Biochemist: A tryptophan in a loop stands out at this site on an archaeal acyl-CoA thioesterase, and we have a minibinder designed against it.

The target sequence is MQLYPYLRLISLLFRGLFAKKKTFNPLEIKTWVFRPGIGDIDVYFEVNNGRHFVFFDLARYDLAIRMGLYNWVRKTKSAFVVAGSSIRYMHRVKPWRKATVKTKLVGIDEHFFYFHQEIWQRNKKCSSALIRTGIRKKGAIPTKKVMQGMNLNIDQFMEEWVEQWATWDDLHRGEK

The starting binder is SDVILIYKKDDGKEIPLVVPSKANYPELKKALDEGVEKLEKNGVDDDDIAAALLKLYKLAIADQNQ

Structure prediction before any mutation:
């Protein structure tokens, strides 16, 4: 039971070893397709609400593996961190039916990358989340350094709605 | 006795999906995962796979409660 997320992660890592590298645009929407199974269902034969975050995490790991960021984090002995998140549920995810996580980078500030992630099934948006992530070793690694390590030259930016959410998140944490 | 669900394709091909009688969690998971793979291998569309697997799961749960 404690092995469930790790088994999916191991599968992602294995597939990443055989994936061909392609030109990567970090600002494009990325998709990850999965099928919920027995370990994802609640007593109502529906995917548990908390499981959405597991799928979001796996989609971000898939992205990190494909872009070489996972390997960079391992080599530098740093770690991925989720500093904050919010989610809105719209439709239930049905088991054994394919679903898609869409992941888009929607903000970069000095310390965090912001991802907008959605789960879609049968052309319906089932949930939408904003995830505030970063990379830490002894402290937060500036996003500029992460970008330099990945040979990515992307300026800091924040979509307006993401900036508003980050402001709320800072106030919630007690910082501006 | 084992729990059996026969999926019948439009061309008449029959694809049996089997769960061992009184399957424990690992046995049930394995059988359902194999069922998905079997139907995918045979070109069954996603909506039909999902419906078949949910039905098989409910039958297997009912079997456990006997």
């Amino acid at each position: 039971m404690q092995l469930y997320p790790y088994l999916r992660l191991i599968s992602l890592l294995f597939r990443g070893l055989f994936a061909k590298k392609k030109t990567f645009n970090p600002l494009e929407i990325k998709t990850w397709v999965f099928r919920p199974g027995i370990g994802d269902i609640d007593v109502y034969f529906e995917v548990n609400n908390g499981r959405h975050f597991v799928f979001f995490d796996l989609a971000r790991y898939d992205l990190a593996i494909r872009m070489g960021l996972y390997n960079w984090v391992r080599k530098t002995k740093s770690a991925f961190v989720v500093a904050g998140s919010s989610i809105r549920y719209m439709h239930r995810v049905k088991p054994w039916r394919k679903a898609t996580v869409k992941t888009k980078l929607v903000g970069i500030d000095e310390h965090f990358f912001y991802f907008h992630q959605e789960i879609w099934q049968r052309n319906k948006k089932c949930s939408s989340a904003l995830i505030r992530t970063g990379i830490r070793k002894k402290g937060a690694i500036p996003t500029k350094k992460v970008m330099q390590g990945m040979n990515l030259n992307i300026d800091q930016f924040m979509e307006e709605w993401v900036e508003q959410w980050a402001t709320w998140d800072d106030l919630h944490r007690g910082e501006k | 006795s084992d729990v059996i669900l026969i999926y019948k394709k439009d061309d008449g091909k029959e694809i049996p999906l089997v769960v061992p009688s009184k399957a424990n969690y690992p046995e049930l998971k394995k059988a359902l995962d194999e069922g998905v793979e079997k139907l995918e291998k045979n070109g069954v569309d996603d909506d039909d796979i999902a419906a078949a697997l949910l039905k098989l799961y409910k039958l297997a749960i009912a079997d456990q409660n006997q």

How do they meet?

Structural biologist: The target's Trp96 and nearby Ile38 and Phe45 form a hydrophobic patch, covered by two binder helices. Beside it, the target's Arg35, Arg97 and Lys98 pair with acidic binder residues. All structures and outcomes here are computed, not measured, with each effect judged by comparing predicted interfaces. Each variant changes the binder and is compared with the reference, the best design so far.

Biochemist: What happens with L28E and L53R?

Structural biologist: The modelled interface deteriorates sharply. In the reference, the binder's Leu28 rests on the target's Ile38, and its Leu53 on Trp96. The variant has no reliable placement, perhaps because both changes bring charge against nonpolar surface.

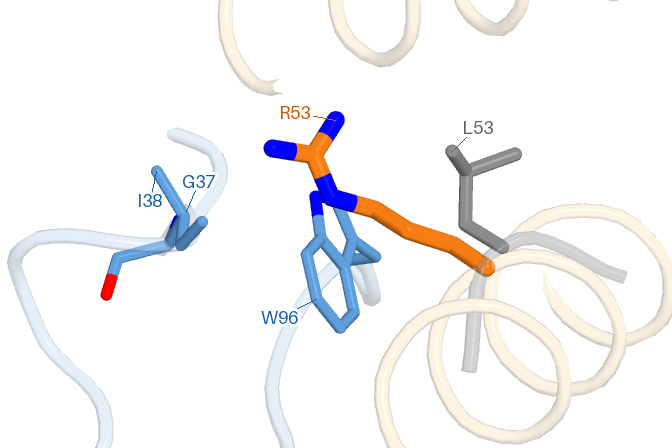
L53R, overlaid on the earlier pose near the target's Ile38 and Trp96, with the old side chain gray, the new one orange and target residues blue. In every panel, a dashed line is a polar contact in that particular model; a bond that most other predictions lack is treated as absent in the text.

Biochemist: And L53Y with L54W?

Structural biologist: They are expected to hurt badly. Both binder leucines touch the target's Trp96, and Leu54 also meets its Phe45. With the aromatics, no dependable pose emerges. They are still hydrophobic, but may be too bulky together.

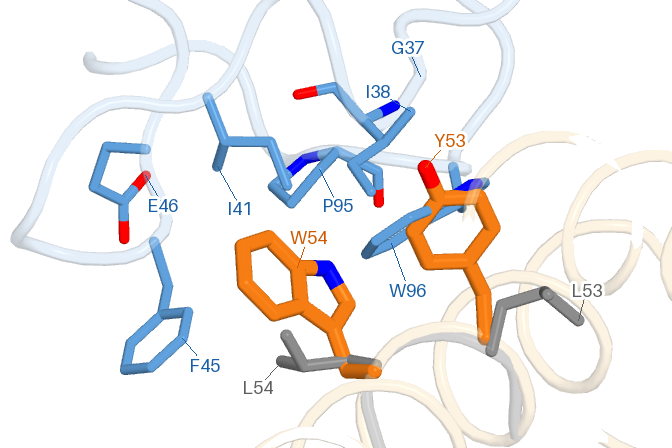
L53Y and L54W, overlaid on the earlier pose near the target's Phe45, Pro95 and Trp96.

Biochemist: How about K9G and A50G?

Structural biologist: That variant outperforms in silico and becomes the reference. Binder position 9, on a strand, has no steady target contact either way. Ala50 packs against the target's Trp96 and Arg97, whereas glycine only grazes them and Pro95. Losing the methyl might let the helix settle against that loop, though neither change is tested alone.

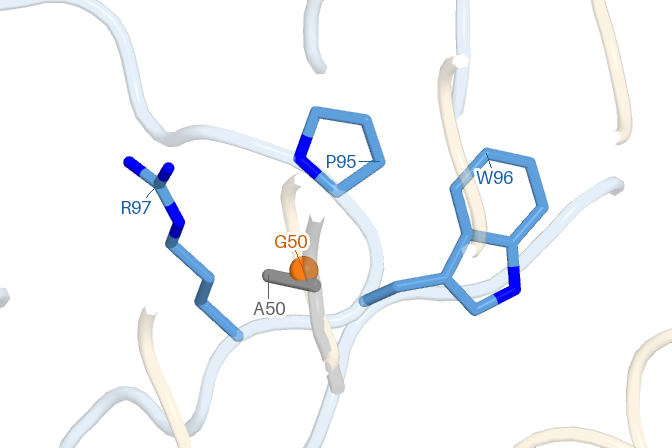
A50G beside the target's Pro95, Trp96 and Arg97.

Biochemist: What do D46N and I49T do?

Structural biologist: They give a much weaker predicted binder, with no trustworthy pose. The binder's Asp46 forms a salt bridge with the target's Arg35, packs against Arg97 and Lys98, and hydrogen-bonds to the Lys98 backbone. Asparagine has a similar shape but no charge, a plausible cost here. The binder's Ile49 only brushes Arg35 and Trp96, though threonine could contribute too.

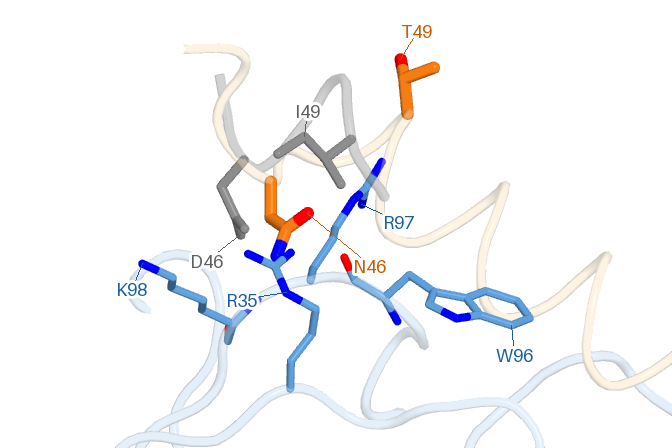
D46N and I49T, overlaid on the earlier pose near the target's Arg35, Trp96, Arg97 and Lys98.

Biochemist: Y25H together with V36I?

Structural biologist: The pair underperforms by a wide margin in silico. The binder's Tyr25 lies against the target's Ile38, which histidine hardly reaches, while isoleucine at 36 retains valine's contact with the target's Arg35. The pose shifts: the binder's Lys29 and Leu32 leave Ile38, and its Asp46 leaves Arg97. The first helix appears sensitive to how it is seated.

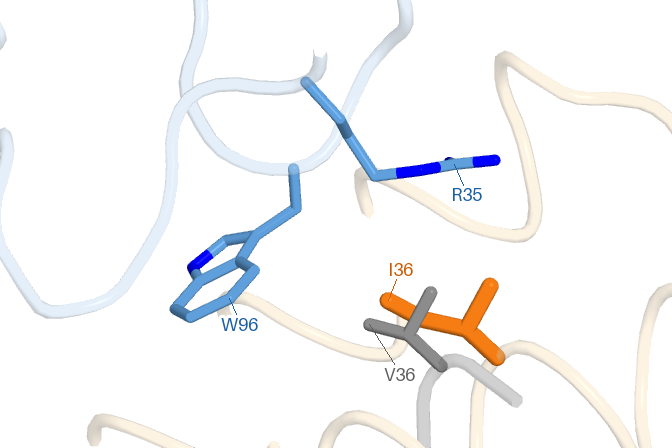
V36I beside the target's Arg35 and Trp96.

Biochemist: Where do E40D and D46Q leave us?

Structural biologist: With a far poorer modelled interface. Binder position 40 keeps its salt bridge to the target's Arg35. Glutamine at 46 offers Arg35 only a hydrogen bond and still touches Lys98, but loses the backbone bond and the Arg97 contact. That makes position 46 the likelier source.

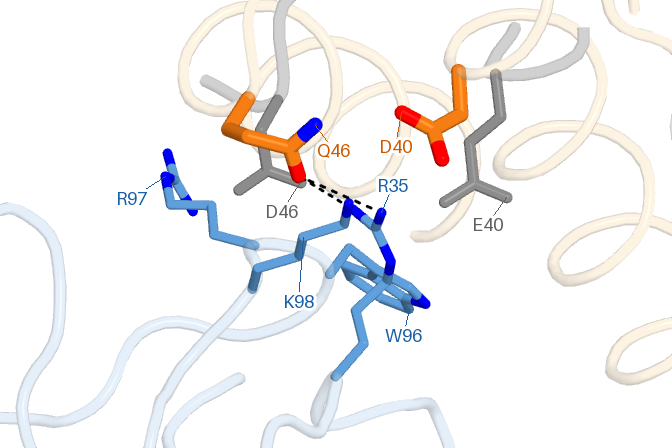
E40D and D46Q with the target's Arg35, Trp96, Arg97 and Lys98.

Biochemist: What about L32Y and A51Q?

Structural biologist: Expect them to hurt considerably. The binder's Leu32 sits against the target's Ile38 and Trp96, and its Ala51 just skims Arg97. The variant cannot be placed with confidence. Tyrosine may overfill the leucine's space, but glutamine's share is unknown.

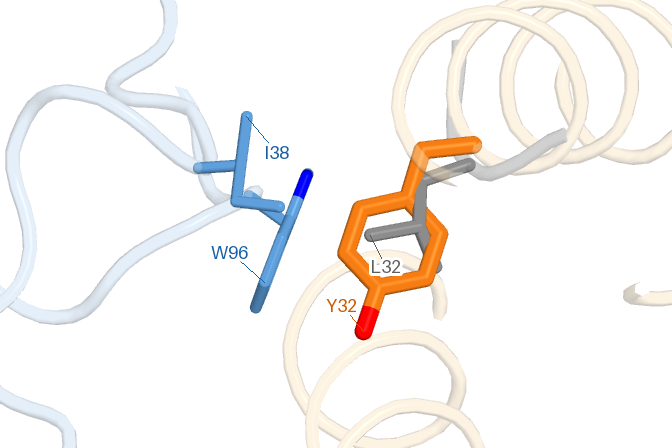
L32Y, overlaid on the earlier pose near the target's Ile38 and Trp96.

Biochemist: And E37A with K41A?

Structural biologist: The modelled interface improves, and both changes are carried forward. Neither binder position holds a steady contact with the target before or after, so contacts don't explain the gain. Alanine favors helices and might stabilize the first one, but that is conjecture.

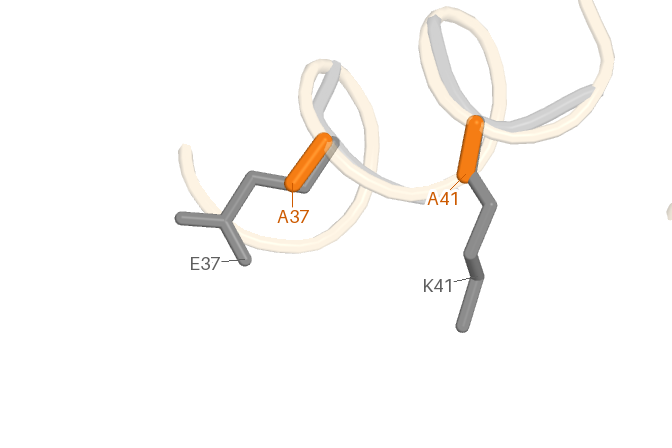
E37A and K41A, with no target residue close enough to be drawn.

Biochemist: How do K29E and Y57L fare?

Structural biologist: The variant is expected to be a much weaker binder. Glutamate at 29 still touches the target's Ile38, as lysine does. The binder's Tyr57 spans the target's Ile38, Ile41, Phe45 and Trp96, but leucine reaches only the aromatics. The binder's Leu54 trades Pro95 for Phe45, and its Val36 gains Trp96. The uncovered isoleucines may explain the loss, although the charge reversal could matter.

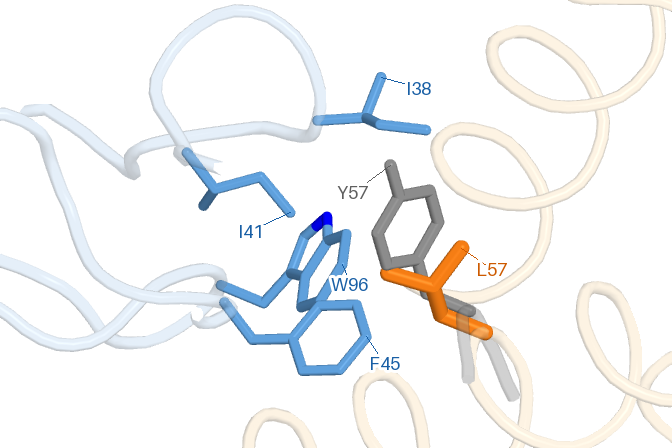
Y57L with the target's Ile38, Ile41, Phe45 and Trp96.

Biochemist: What comes of E40I and L53I?

Structural biologist: They are expected to help, and this becomes the reference. Binder position 40 gives up its salt bridge and only grazes the target's Arg35, while isoleucine at 53 stays on Trp96. The binder's Val36 gains Trp96, and its Asp45 forms a salt bridge with the target's Arg122 as its Asp47 stops packing against that arginine. Credit can't be divided, but the bridge from position 40 looks dispensable.

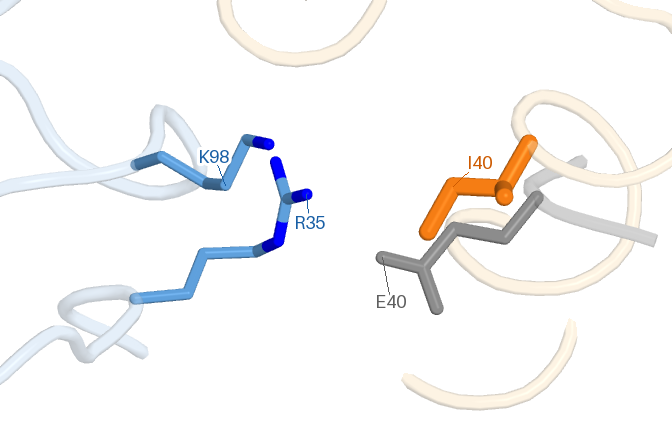
E40I beside the target's Arg35 and Lys98.

Biochemist: K29F and I61V?

Structural biologist: In silico, they underperform severely, leaving no convincing pose. In the reference, the binder's Lys29 lies along the target's Ile38 and its Ile61 lightly touches Phase-edge residue Phe45. A rigid ring may fit poorly where a flexible lysine lies, though these contacts don't settle the cause.

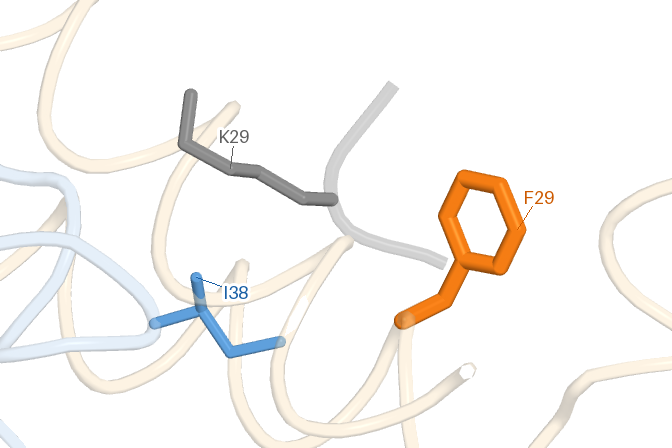
K29F, overlaid on the earlier pose near the target's Ile38.

Biochemist: What is the effect of I53W with Y57I?

Structural biologist: The modelled interface deteriorates greatly, and the binder's placement becomes uncertain. Both original side chains contact the target's Trp96. Tryptophan at 53 could crowd it, while isoleucine at 57 probably lacks tyrosine's reach across the patch.

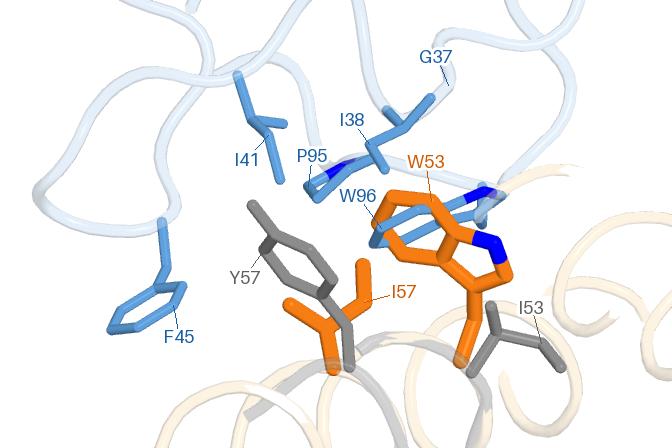
I53W and Y57I, overlaid on the earlier pose near the target's Ile38, Ile41, Phe45 and Trp96.

Biochemist: And I53S with L54W?

Structural biologist: Predicted binding is far weaker. Serine still touches the target's Trp96, and tryptophan at 54 adds Phe45 to leucine's contacts with Pro95 and Trp96. However, the binder's Lys58 loses Phe45, and its Asp45 loses the bridge to Arg122. Serine offers little nonpolar surface, and the large ring may displace its neighbors.

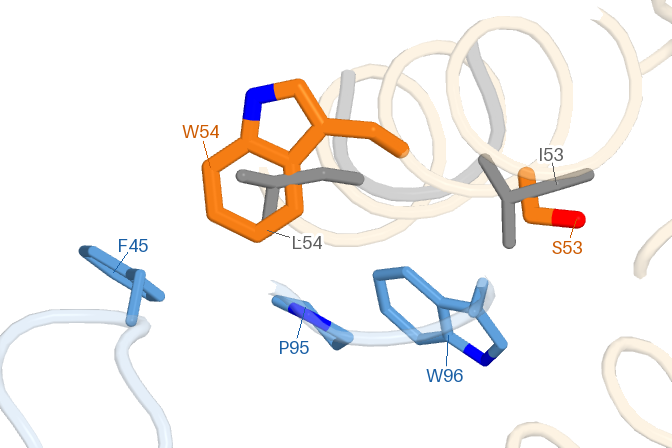
I53S and L54W with the target's Phe45, Pro95 and Trp96.

Biochemist: How does G50R with K58E compare?

Structural biologist: It falls far below the reference in silico, with no credible pose. The binder's Gly50 lies right by the target's Pro95, Trp96 and Arg97, where arginine would plausibly bring both crowding and charge repulsion. Glutamate may also disturb the contact between the binder's Lys58 and the target's Phe45.

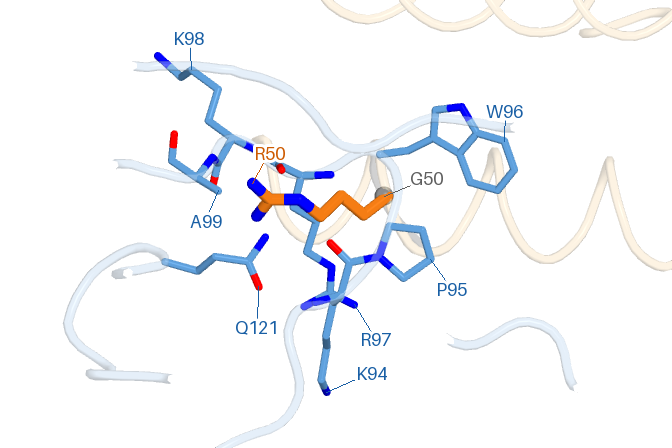
G50R, overlaid on the earlier pose near the target's Pro95, Trp96, Arg97 and Lys98.

Biochemist: What about L32I and G50A?

Structural biologist: They are expected to hurt a great deal. Isoleucine at 32 keeps leucine's contact with the target's Trp96, and the restored alanine presses on Trp96 and Arg97 again. The binder's Asp47 regains packing against Arg122, but its Val36 loses Arg35 and its Leu54 loses Pro95. This fits a preference for glycine at 50, without ruling out an effect of isoleucine's branching.

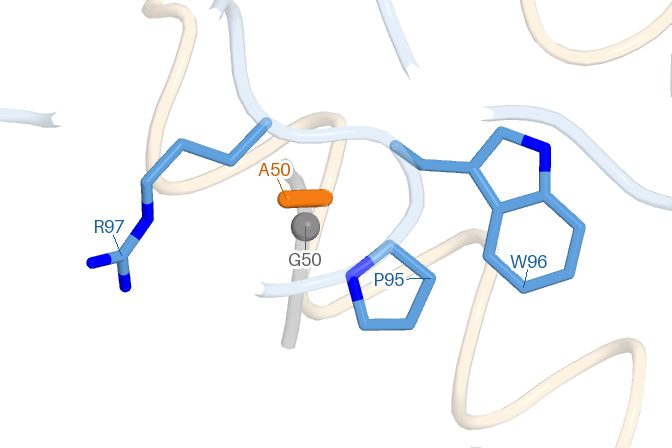
G50A beside the target's Pro95, Trp96 and Arg97.

Biochemist: D46E alongside Y57W?

Structural biologist: The modelled interface deteriorates markedly. Glutamate keeps the salt bridge to the target's Arg35 and the bond to the Lys98 backbone, but no longer packs against Arg97. Tryptophan touches the same target residues as tyrosine. The binder's Ile40 gains Arg35, and its Leu54 moves from Pro95 to Phe45. Such modest differences don't readily explain the drop; exact fit may matter.

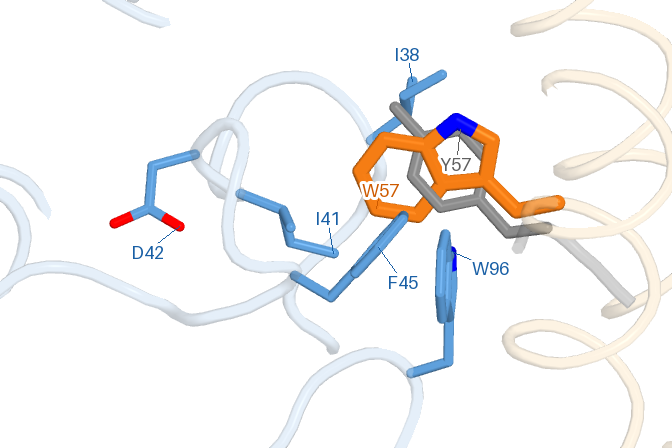
Y57W with the target's Ile38, Ile41, Phe45 and Trp96.

Biochemist: What do D46G and A51P give?

Structural biologist: A far weaker binder is expected, and no pose is reliable. Glycine removes the carboxylate that engages the target's Arg35 and Lys98 backbone. Proline replaces an alanine that scarcely meets the target's Arg97, but could distort the binder's second helix. Either might suffice.

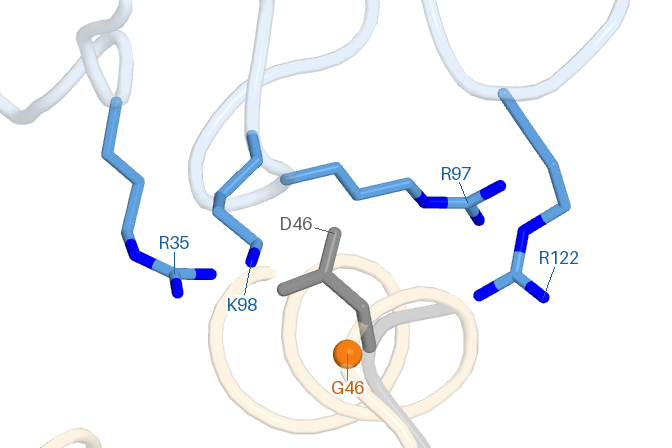
D46G, overlaid on the earlier pose near the target's Arg35, Arg97, Lys98 and Arg122.

Biochemist: And D47E with A51M?

Structural biologist: The variant underperforms heavily in silico. The binder's Asp47 forms salt bridges with the target's Arg97 and Arg122. Glutamate keeps the latter but merely packs against Arg97, and methionine loses alanine's faint contact there. The longer acid may misplace its charge.

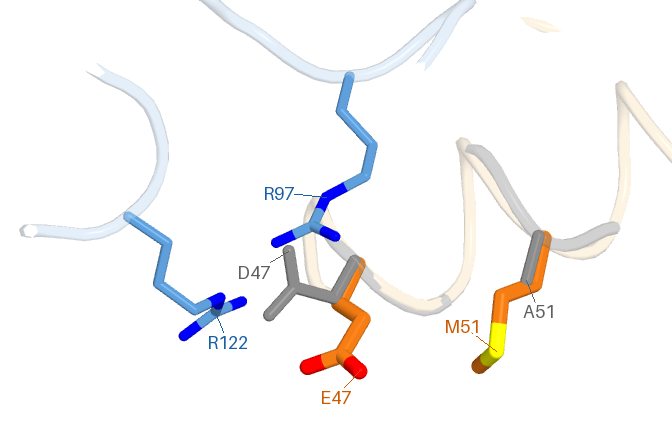
D47E and A51M with the target's Arg97 and Arg122.

Biochemist: Which design is best overall?

Structural biologist: The one carrying K9G, A50G, E37A, K41A, E40I and L53I. Its interface is predicted with confidence, and it far outperforms the start in silico.

Its sequence is SDVILIYKGDDGKEIPLVVPSKANYPELKKALDEGVAKLIANGVDDDDIGAAILKLYKLAIADQNQ

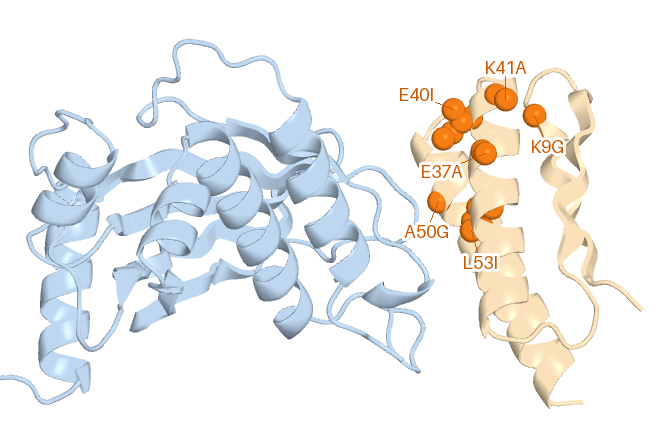
The whole final complex, with the target pale blue, the binder pale orange and side chains that differ from the start as orange spheres.

Biochemist: So what does this target want from a binder?

Structural biologist: The predictions favor closely fitted nonpolar side chains around the target's Trp96: leucine at binder positions 32 and 54, valine at 36, and isoleucine or leucine at 53. They favor glycine at 50 beside that loop, and tyrosine at 57 reaching across the target's Ile38, Ile41, Phe45 and Trp96. The binder's Tyr25, Leu28 and Lys29 complete the cover of Ile38, and its Lys58 rests on Phe45.

At the basic edge, they favor short acids: the binder's Asp46 for the target's Arg35 and Lys98 backbone, Asp47 for Arg97 and Arg122, and Asp45 for Arg122. Position 40 needs no charge.

The changes to avoid appear to be large rings at 32, 53 or 54, charged or small polar residues at 53, added bulk at 50, and replacements for Asp46 or Tyr57, even conservative ones. Because the changes come in pairs, each single-position preference remains an inference.